Scientist: What surface does this nanobody cover on its target, a DUF3303 domain-containing protein from Alphaproteobacteria?

Colleague: A patch of helices and loops, with aromatic and methionine side chains bordered by acidic residues and a lysine. All structures and effects here are computed, and none is confirmed by experiment.

Scientist: The target sequence is MLYHLKYVLYDDKKLAAQEYYKNMTQEERDGEFPEGVTKIARVHNSASGYGYVIVDAESHEKLHGFMMSWAPMCTFPQVEAMIDDEGLLKVI

The starting nanobody is EVQLVESGGGLVQAGESLRLSCAASGSLLRYIGPGWYRQPPGKQREGVAAINMFNRTKYAESVKGRFAISKANAKNTVYLQMNSLRPEDTAVYYCKVEDLDNEYWGQGTQVTVSS

The two are predicted to dock like this:
């Protein structure tokens, strides 16, 4: 199931959150997308401290598990269910 | 400010097990890097086990396969299961959490492993 997410870093924590992520080892970053959540794309507006992620999640609960792992750093004010071109052709 | 209280320490024989608990005064969801640290007699505090923000665990080489860290967010508690204890595991054990600004430490619990 495809989802389009907007993340927003906490206003007073933007630089601290970016520094924390920068200092993670590759081994730590390898766990970023848990089992059942696959990153399709991610883009960042680094200056404003927000970005967009497209993920393929196996379940609603696994999607929420992914989002809640980021709770110390950001909120997700937009969480939208999406379909790709193949999915669109099945429903129109 | 979160308060952390460790419990479950004590005196045990080599080869025995202990489970340490660390109770947080508030939600653990607000914090990253819950972990266990220890200070052996006459030595500096050292890392034992931690859970990163992506729920991945990390262990000191000396405790791999013997110790297991876990957390129960519903209980605001972090655990350390310590199996096959050795005299060199004797230390004061501390739990820690952090946010992006600060570290927060418990008062510690003594673990003594006799031969």
């Amino acid at each position: 199931m495809l989802y389009h997410l907007k993340y927003v870093l906490y206003d007073d924590k933007k630089l601290a959150a970016q520094e924390y992520y920068k200092n993670m080892t590759q081994e730590e970053r390898d766990g970023e997308f848990p089992e059942g959540v696959t990153k399709i794309a991610r883009v960042h507006n680094s200056a404003s401290g927000y970005g967009y992620v497209i993920v393929d999640a196996e379940s609603h609960e696994k999607l929420h598990g992914f989002m809640m792992s980021w709770a110390p750093m950001c909120t997700f004010p937009q969480v939208e269910a999406m379909i790709d071109d193949e999915g669109l052709l099945k429903v129109i | 400010e979160v308060q952390l209280v460790e419990s479950g320490g004590g005196l045990v024989q080599a080869g025995e097990s202990l489970r340490l608990s660390c109770a947080a005064s508030g939600s653990l969801l607000r914090y990253i890097g819950p972990g266990w640290y220890r200070q052996p007699p006459g030595k500096q505090r050292e890392g034992v086990a931690a859970i990163n923000m992506f729920n991945r665990t990390k262990y000191a080489e000396s405790v791999k396969g013997r110790f297991a860290i876990s957390k129960a967010n519903a209980k605001n508690t972090v655990y350390l299961q310590m199996n096959s204890l050795r005299p060199e595991d004797t230390a004061v054990y501390y739990c820690k959490v952090e946010d992006l600004d600060n570290e927060y430490w418990g008062q510690g619990t003594q673990v003594t492993v006799s031969s």

Numbering runs sequentially along each chain, without an antibody scheme. Is F54Y, in the binder's CDR2, a gain or a loss?

Colleague: A large predicted loss. Phe54 rests against the target's Met24, Gly31, Glu32 and Trp70, but with tyrosine no reliable complex emerges. The added hydroxyl may be awkward to accommodate. We keep the starting sequence as the working design.

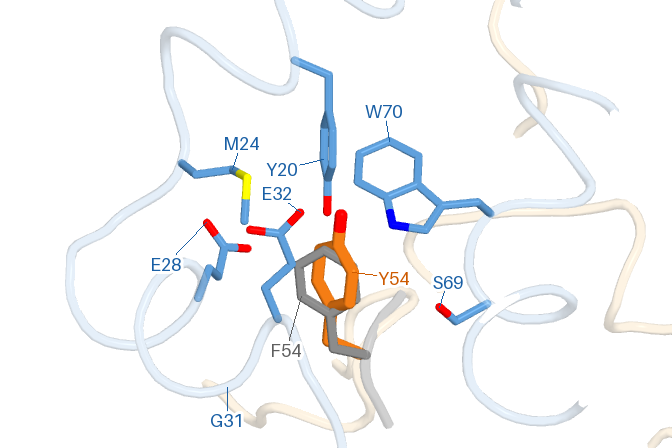
F54Y near the target's Met24, Gly31, Glu32 and Trp70, with the old side chain gray, the new one orange and target residues blue. Here and below, any dashes link polar atoms that lie close in one sampled model; some don't hold up in repeat predictions, and the text doesn't count them.

Scientist: What does I32Y in CDR1 do to binding?

Colleague: Decline, and a steep one in the prediction. Ile32 lies against the target's Tyr20 and Pro72, while this candidate finds no convincing position. A rigid ring may be too bulky there, so isoleucine stays.

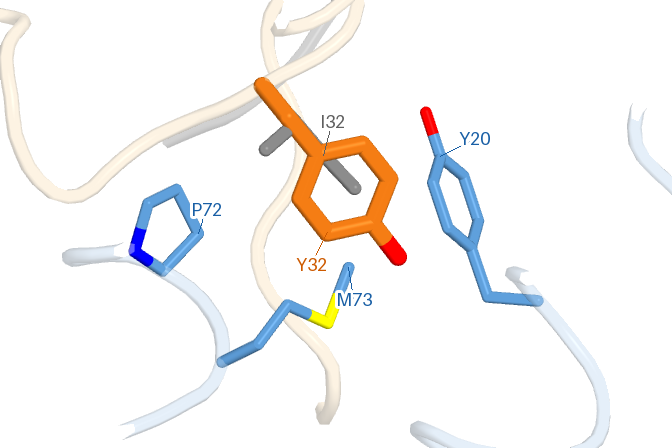
I32Y beside the target's Tyr20, Pro72 and Met73.

Scientist: What would you anticipate from L29Y with R56H?

Colleague: An improvement in predicted binding. The binder's Leu29 only grazes the target's Met68, Ala71 and Pro72, whereas tyrosine settles against Met68. At binder position 56, arginine touches the target's Gly31, and histidine lies along Glu27 and Glu28 instead. Either ring could provide a better fit, so the credit can't be divided. Both enter the working design.

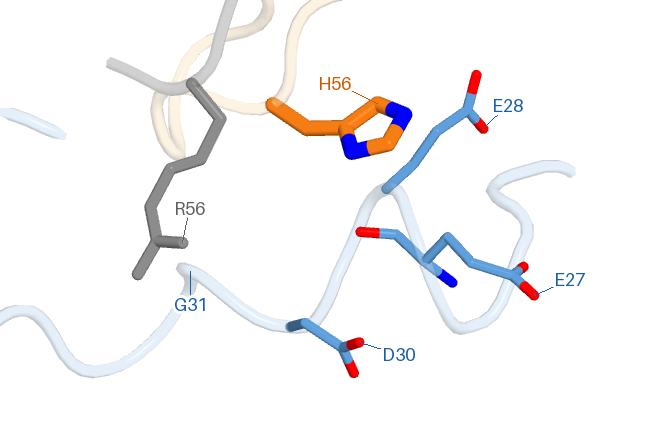
R56H near the target's Glu27, Glu28, Asp30 and Gly31.

Scientist: Is the candidate with I32V and F54T a worse binder than the working design?

Colleague: Yes, it is predicted to be far worse, with no dependable binding arrangement. Both side chains shrink, plausibly giving up the binder's cover of Tyr20 and Pro72 on one side and Met24 and Trp70 on the other. Neither is kept.

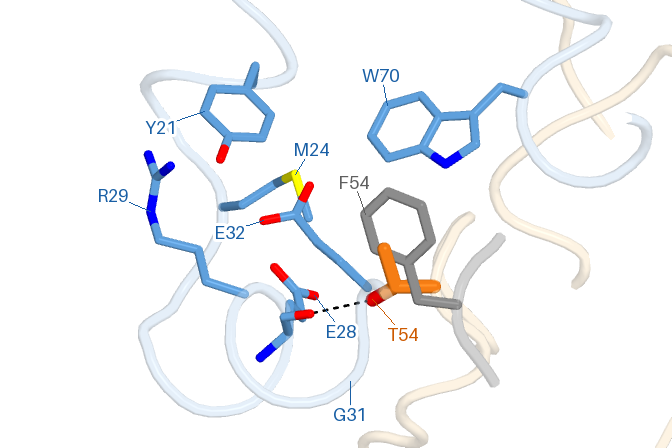
F54T among the target's Met24, Gly31, Glu32 and Trp70.

Scientist: Your verdict on F54H with L100Q: help, hindrance or neither?

Colleague: A major hindrance, computationally. Leu100, in the binder's CDR3, spans the target's Lys13, Ala16, Ala17, Tyr20 and Met73. Both mutations put polar groups where nonpolar ones make contact, which may be why the complex becomes uncertain. We drop both without knowing which matters more.

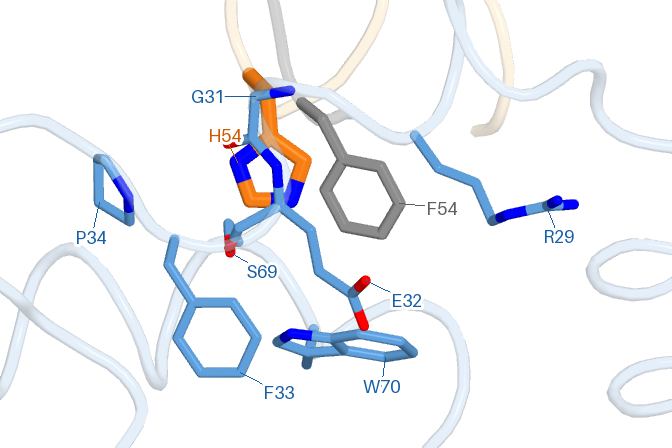
F54H, with the candidate laid onto the earlier design's pose, near the target's Gly31, Glu32 and Trp70.

Scientist: Could R30H weaken the interaction?

Colleague: Unlikely; predicted binding stays similar. Arginine and histidine at this CDR1 position both just brush the target's Pro72, so little seems to depend on it. We retain Arg30.

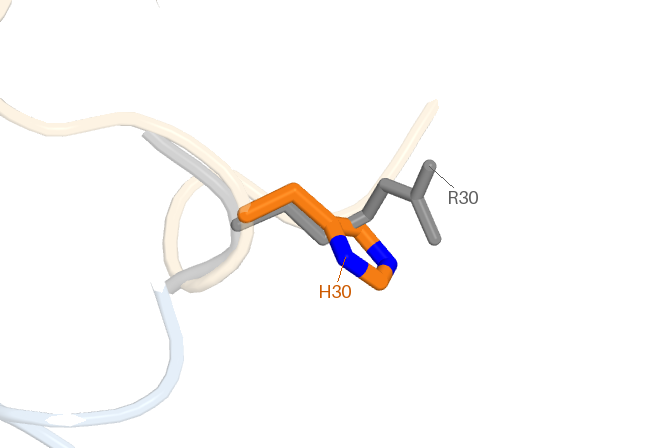
R30H, with no target residue close enough to be drawn.

Scientist: Do L100D and D101E together make a gain or a loss?

Colleague: Seemingly a heavy loss, as the model can't place the binder reliably. In the working design, Asp101 forms a salt bridge with the target's Lys13. Glutamate preserves that negative charge, but aspartate at 100 brings a charge onto a largely nonpolar patch, where shedding water would be costly. That is a suspicion, since they change together. Neither stays.

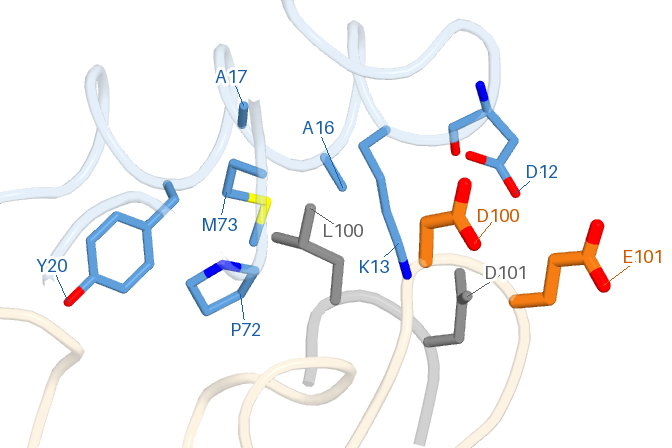
L100D and D101E near the target's Lys13, Ala16, Ala17, Tyr20 and Met73.

Scientist: How would you sum up the effect of N52K?

Colleague: Essentially none, as predicted. The binder's Asn52 hydrogen-bonds to the backbone of the target's Glu28, while lysine simply leans on that residue. The binder's Lys58 also loses its salt bridge to Glu28, but its Met53 picks up the target's Tyr20 and Met24, and its Phe54 reaches Glu28. These changes may cancel out. Asn52 remains.

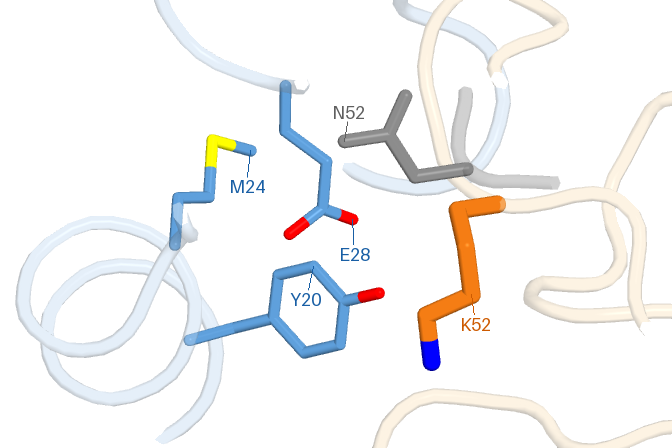
N52K near the target's Tyr20, Met24 and Glu28.

Scientist: What outcome would you expect from Y29V with M53R?

Colleague: A sharp decline in modelled binding, with no trustworthy complex. Valine removes the binder's ring from against the target's Met68, and arginine puts a charge where Met53 meets the target's Trp70 and Met73. Either could be damaging, and we keep neither.

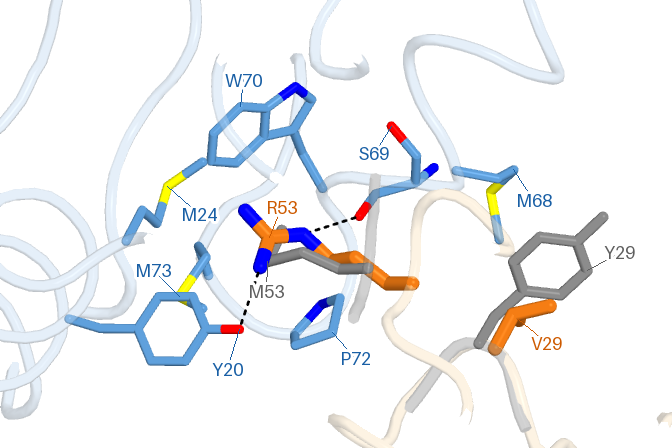
M53R and Y29V near the target's Met68, Trp70, Pro72 and Met73.

Scientist: Does the nanobody bind worse with Y31T and F54G?

Colleague: Yes, much worse in the prediction, which settles on no clear placement. The binder's Tyr31 has only a glancing contact with the target's Pro72, whereas glycine removes the whole Phe54 side chain from beside Met24 and Trp70. That seems the likelier cause, though Tyr31 could also support its own loop. Both are discarded.

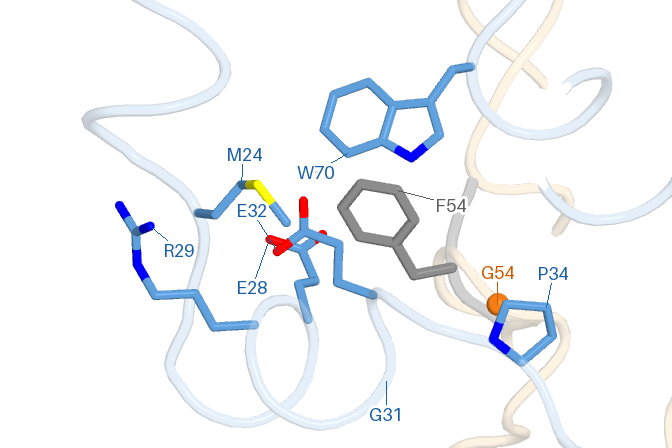
F54G near the target's Met24, Gly31, Glu32 and Trp70.

Scientist: Do I32M and H56K help or hinder?

Colleague: Neither, really, as computed. Methionine keeps isoleucine's contacts with the target's Tyr20 and Pro72, and lysine trades histidine's contacts with Glu27 and Glu28 for Asp30. Both may be tolerated, or their effects may offset each other. The working design stands.

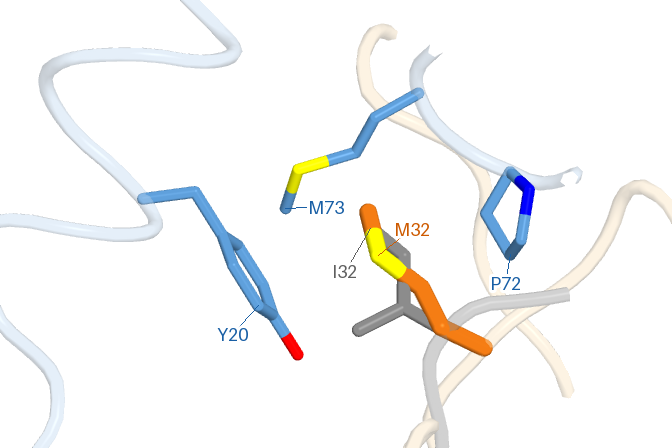
I32M beside the target's Tyr20, Pro72 and Met73.

Scientist: Could D101E alone weaken the interaction?

Colleague: Unlikely; it is expected to stay about level. The salt bridge to the target's Lys13 fades to a faint contact, while the binder's Tyr29 gains the target's Ala71. So the bridge looks dispensable, and L100D looks responsible for the earlier pair's loss. We keep Asp101.

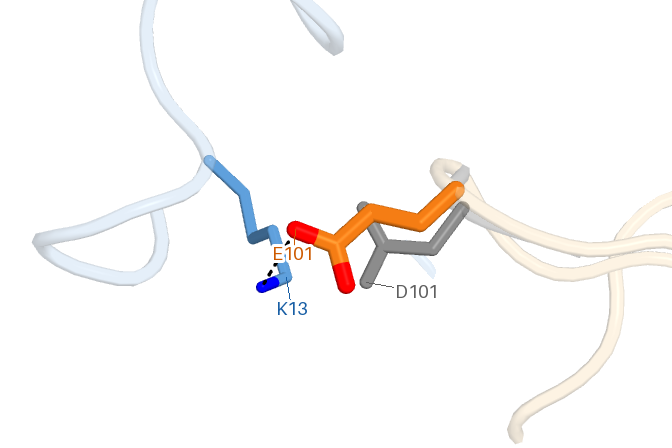
D101E beside the target's Lys13.

Scientist: Is H56N a gain or a loss?

Colleague: Seemingly a wash. The binder's His56 lies against the target's Glu27 and Glu28, while asparagine hydrogen-bonds to the backbones of those two and Asp30. Such bonds replace bonds to water, which may explain why they bring no predicted advantage. Histidine stays.

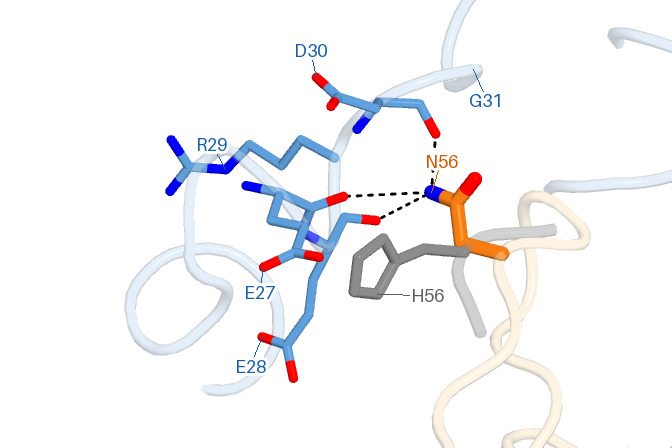
H56N near the target's Glu27, Glu28 and Asp30.

Scientist: What is the consequence of I32L?

Colleague: Improvement, according to the prediction. Leucine holds on to the target's Tyr20 and Pro72 and also reaches Met73. It has isoleucine's volume but branches farther from the backbone, so shape probably matters here. Leu32 joins the working design.

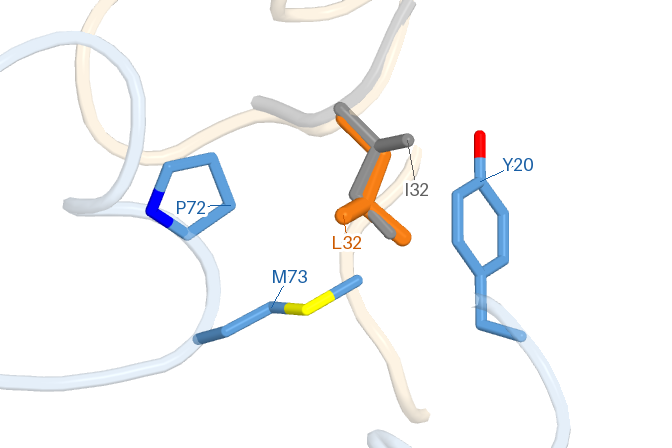
I32L against the target's Tyr20, Pro72 and Met73.

Scientist: What would you anticipate from N102D?

Colleague: Essentially no change in predicted binding. Neither residue at this CDR3 position has lasting contact with the target, so the added charge apparently has little to act on. Asn102 is retained.

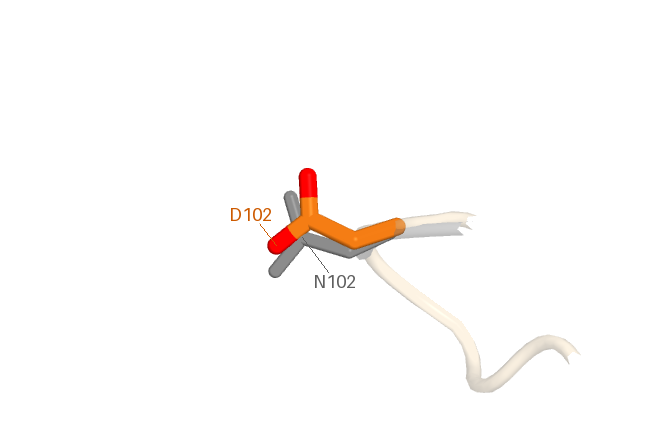
N102D, with no target residue near enough to be drawn.

Scientist: Is the candidate with F54Y and H56Y worse than the working design?

Colleague: Yes, it is predicted to bind worse. This time the binder's Tyr54 does find a place, keeping phenylalanine's partners and adding the target's Arg29. Tyr56 still lies along the target's Glu27 and Glu28 but lacks histidine's hydrogen bond to the Glu27 backbone. That lost bond or the hydroxyl at 54 could be the cost. We take neither mutation.

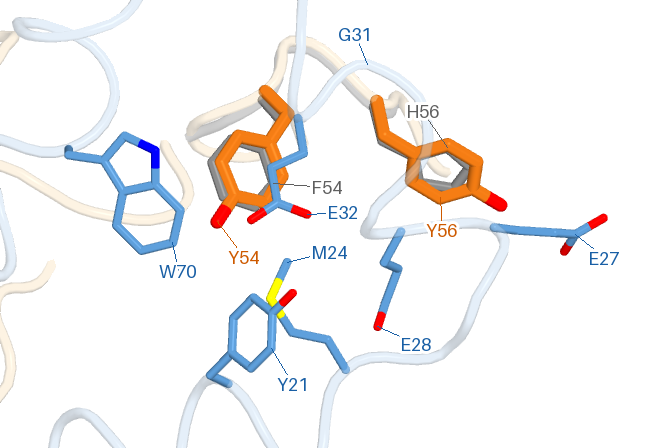
F54Y and H56Y near the target's Met24, Glu27, Glu28, Glu32 and Trp70.

Scientist: Your verdict on Y29H with F54L?

Colleague: A severe hindrance in the model, which yields no credible complex. Histidine offers the target's Met68 a smaller, more polar ring, and leucine offers Met24 and Trp70 no flat aromatic face. Being nonpolar may not be enough at binder position 54, though the pair can't establish that. Both are set aside.

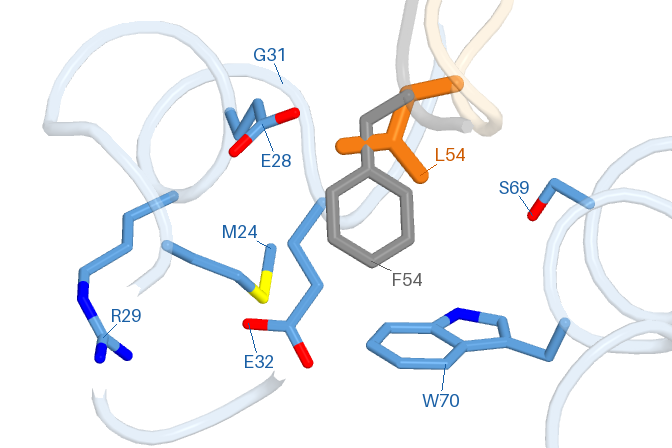
F54L among the target's Met24, Gly31, Glu32 and Trp70.

Scientist: Could G33E weaken the interaction?

Colleague: Unlikely; it is predicted to strengthen it. The binder's Gly33 has no stable contact, and glutamate lands near the target's Glu28, where like charges should repel. The contacts don't explain the gain. Glu33 enters the working design.

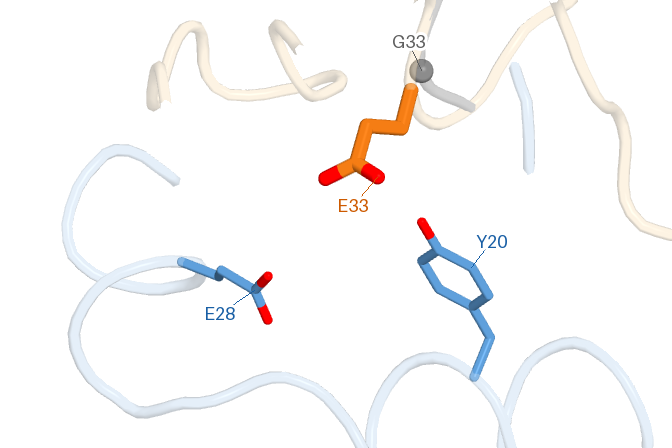
G33E near the target's Tyr20 and Glu28.

Scientist: Which design is best overall?

Colleague: The one carrying L29Y, I32L, G33E and R56H. Its interface is confidently modelled, and its predicted binding is far better than the start's.

Its sequence is EVQLVESGGGLVQAGESLRLSCAASGSLYRYLEPGWYRQPPGKQREGVAAINMFNHTKYAESVKGRFAISKANAKNTVYLQMNSLRPEDTAVYYCKVEDLDNEYWGQGTQVTVSS

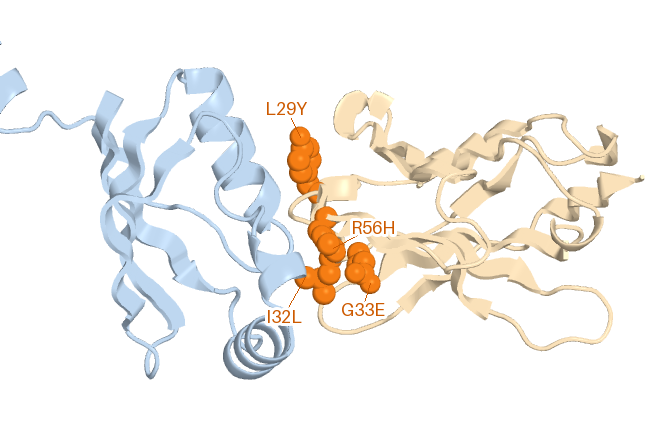
The final complex, with the target pale blue, the binder pale orange and side chains that differ from the start as orange spheres.

Scientist: What does this target want from a binder?

Colleague: The predictions favor a well-fitted nonpolar core. In the binder, that means Phe54 against the target's Met24 and Trp70, Leu32 against Tyr20, Pro72 and Met73, Met53 against Trp70 and Met73, and Leu100 against Lys13, Ala16 and Ala17. Tyr29 extends it to the target's Met68, though the evidence for positions 29, 53 and 100 comes from paired mutations.

The polar rim looks more forgiving. Histidine or asparagine at binder position 56 suits the target's Glu27 and Glu28, and the salt bridges from the binder's Lys58 and Asp101 appear expendable. Glutamate is favored over glycine at 33, for reasons that remain unclear.

The predictions argue against tyrosine at binder position 32, polar or charged residues at 100, probably a charge at 53, and above all replacing Phe54, since every candidate that does so fares worse.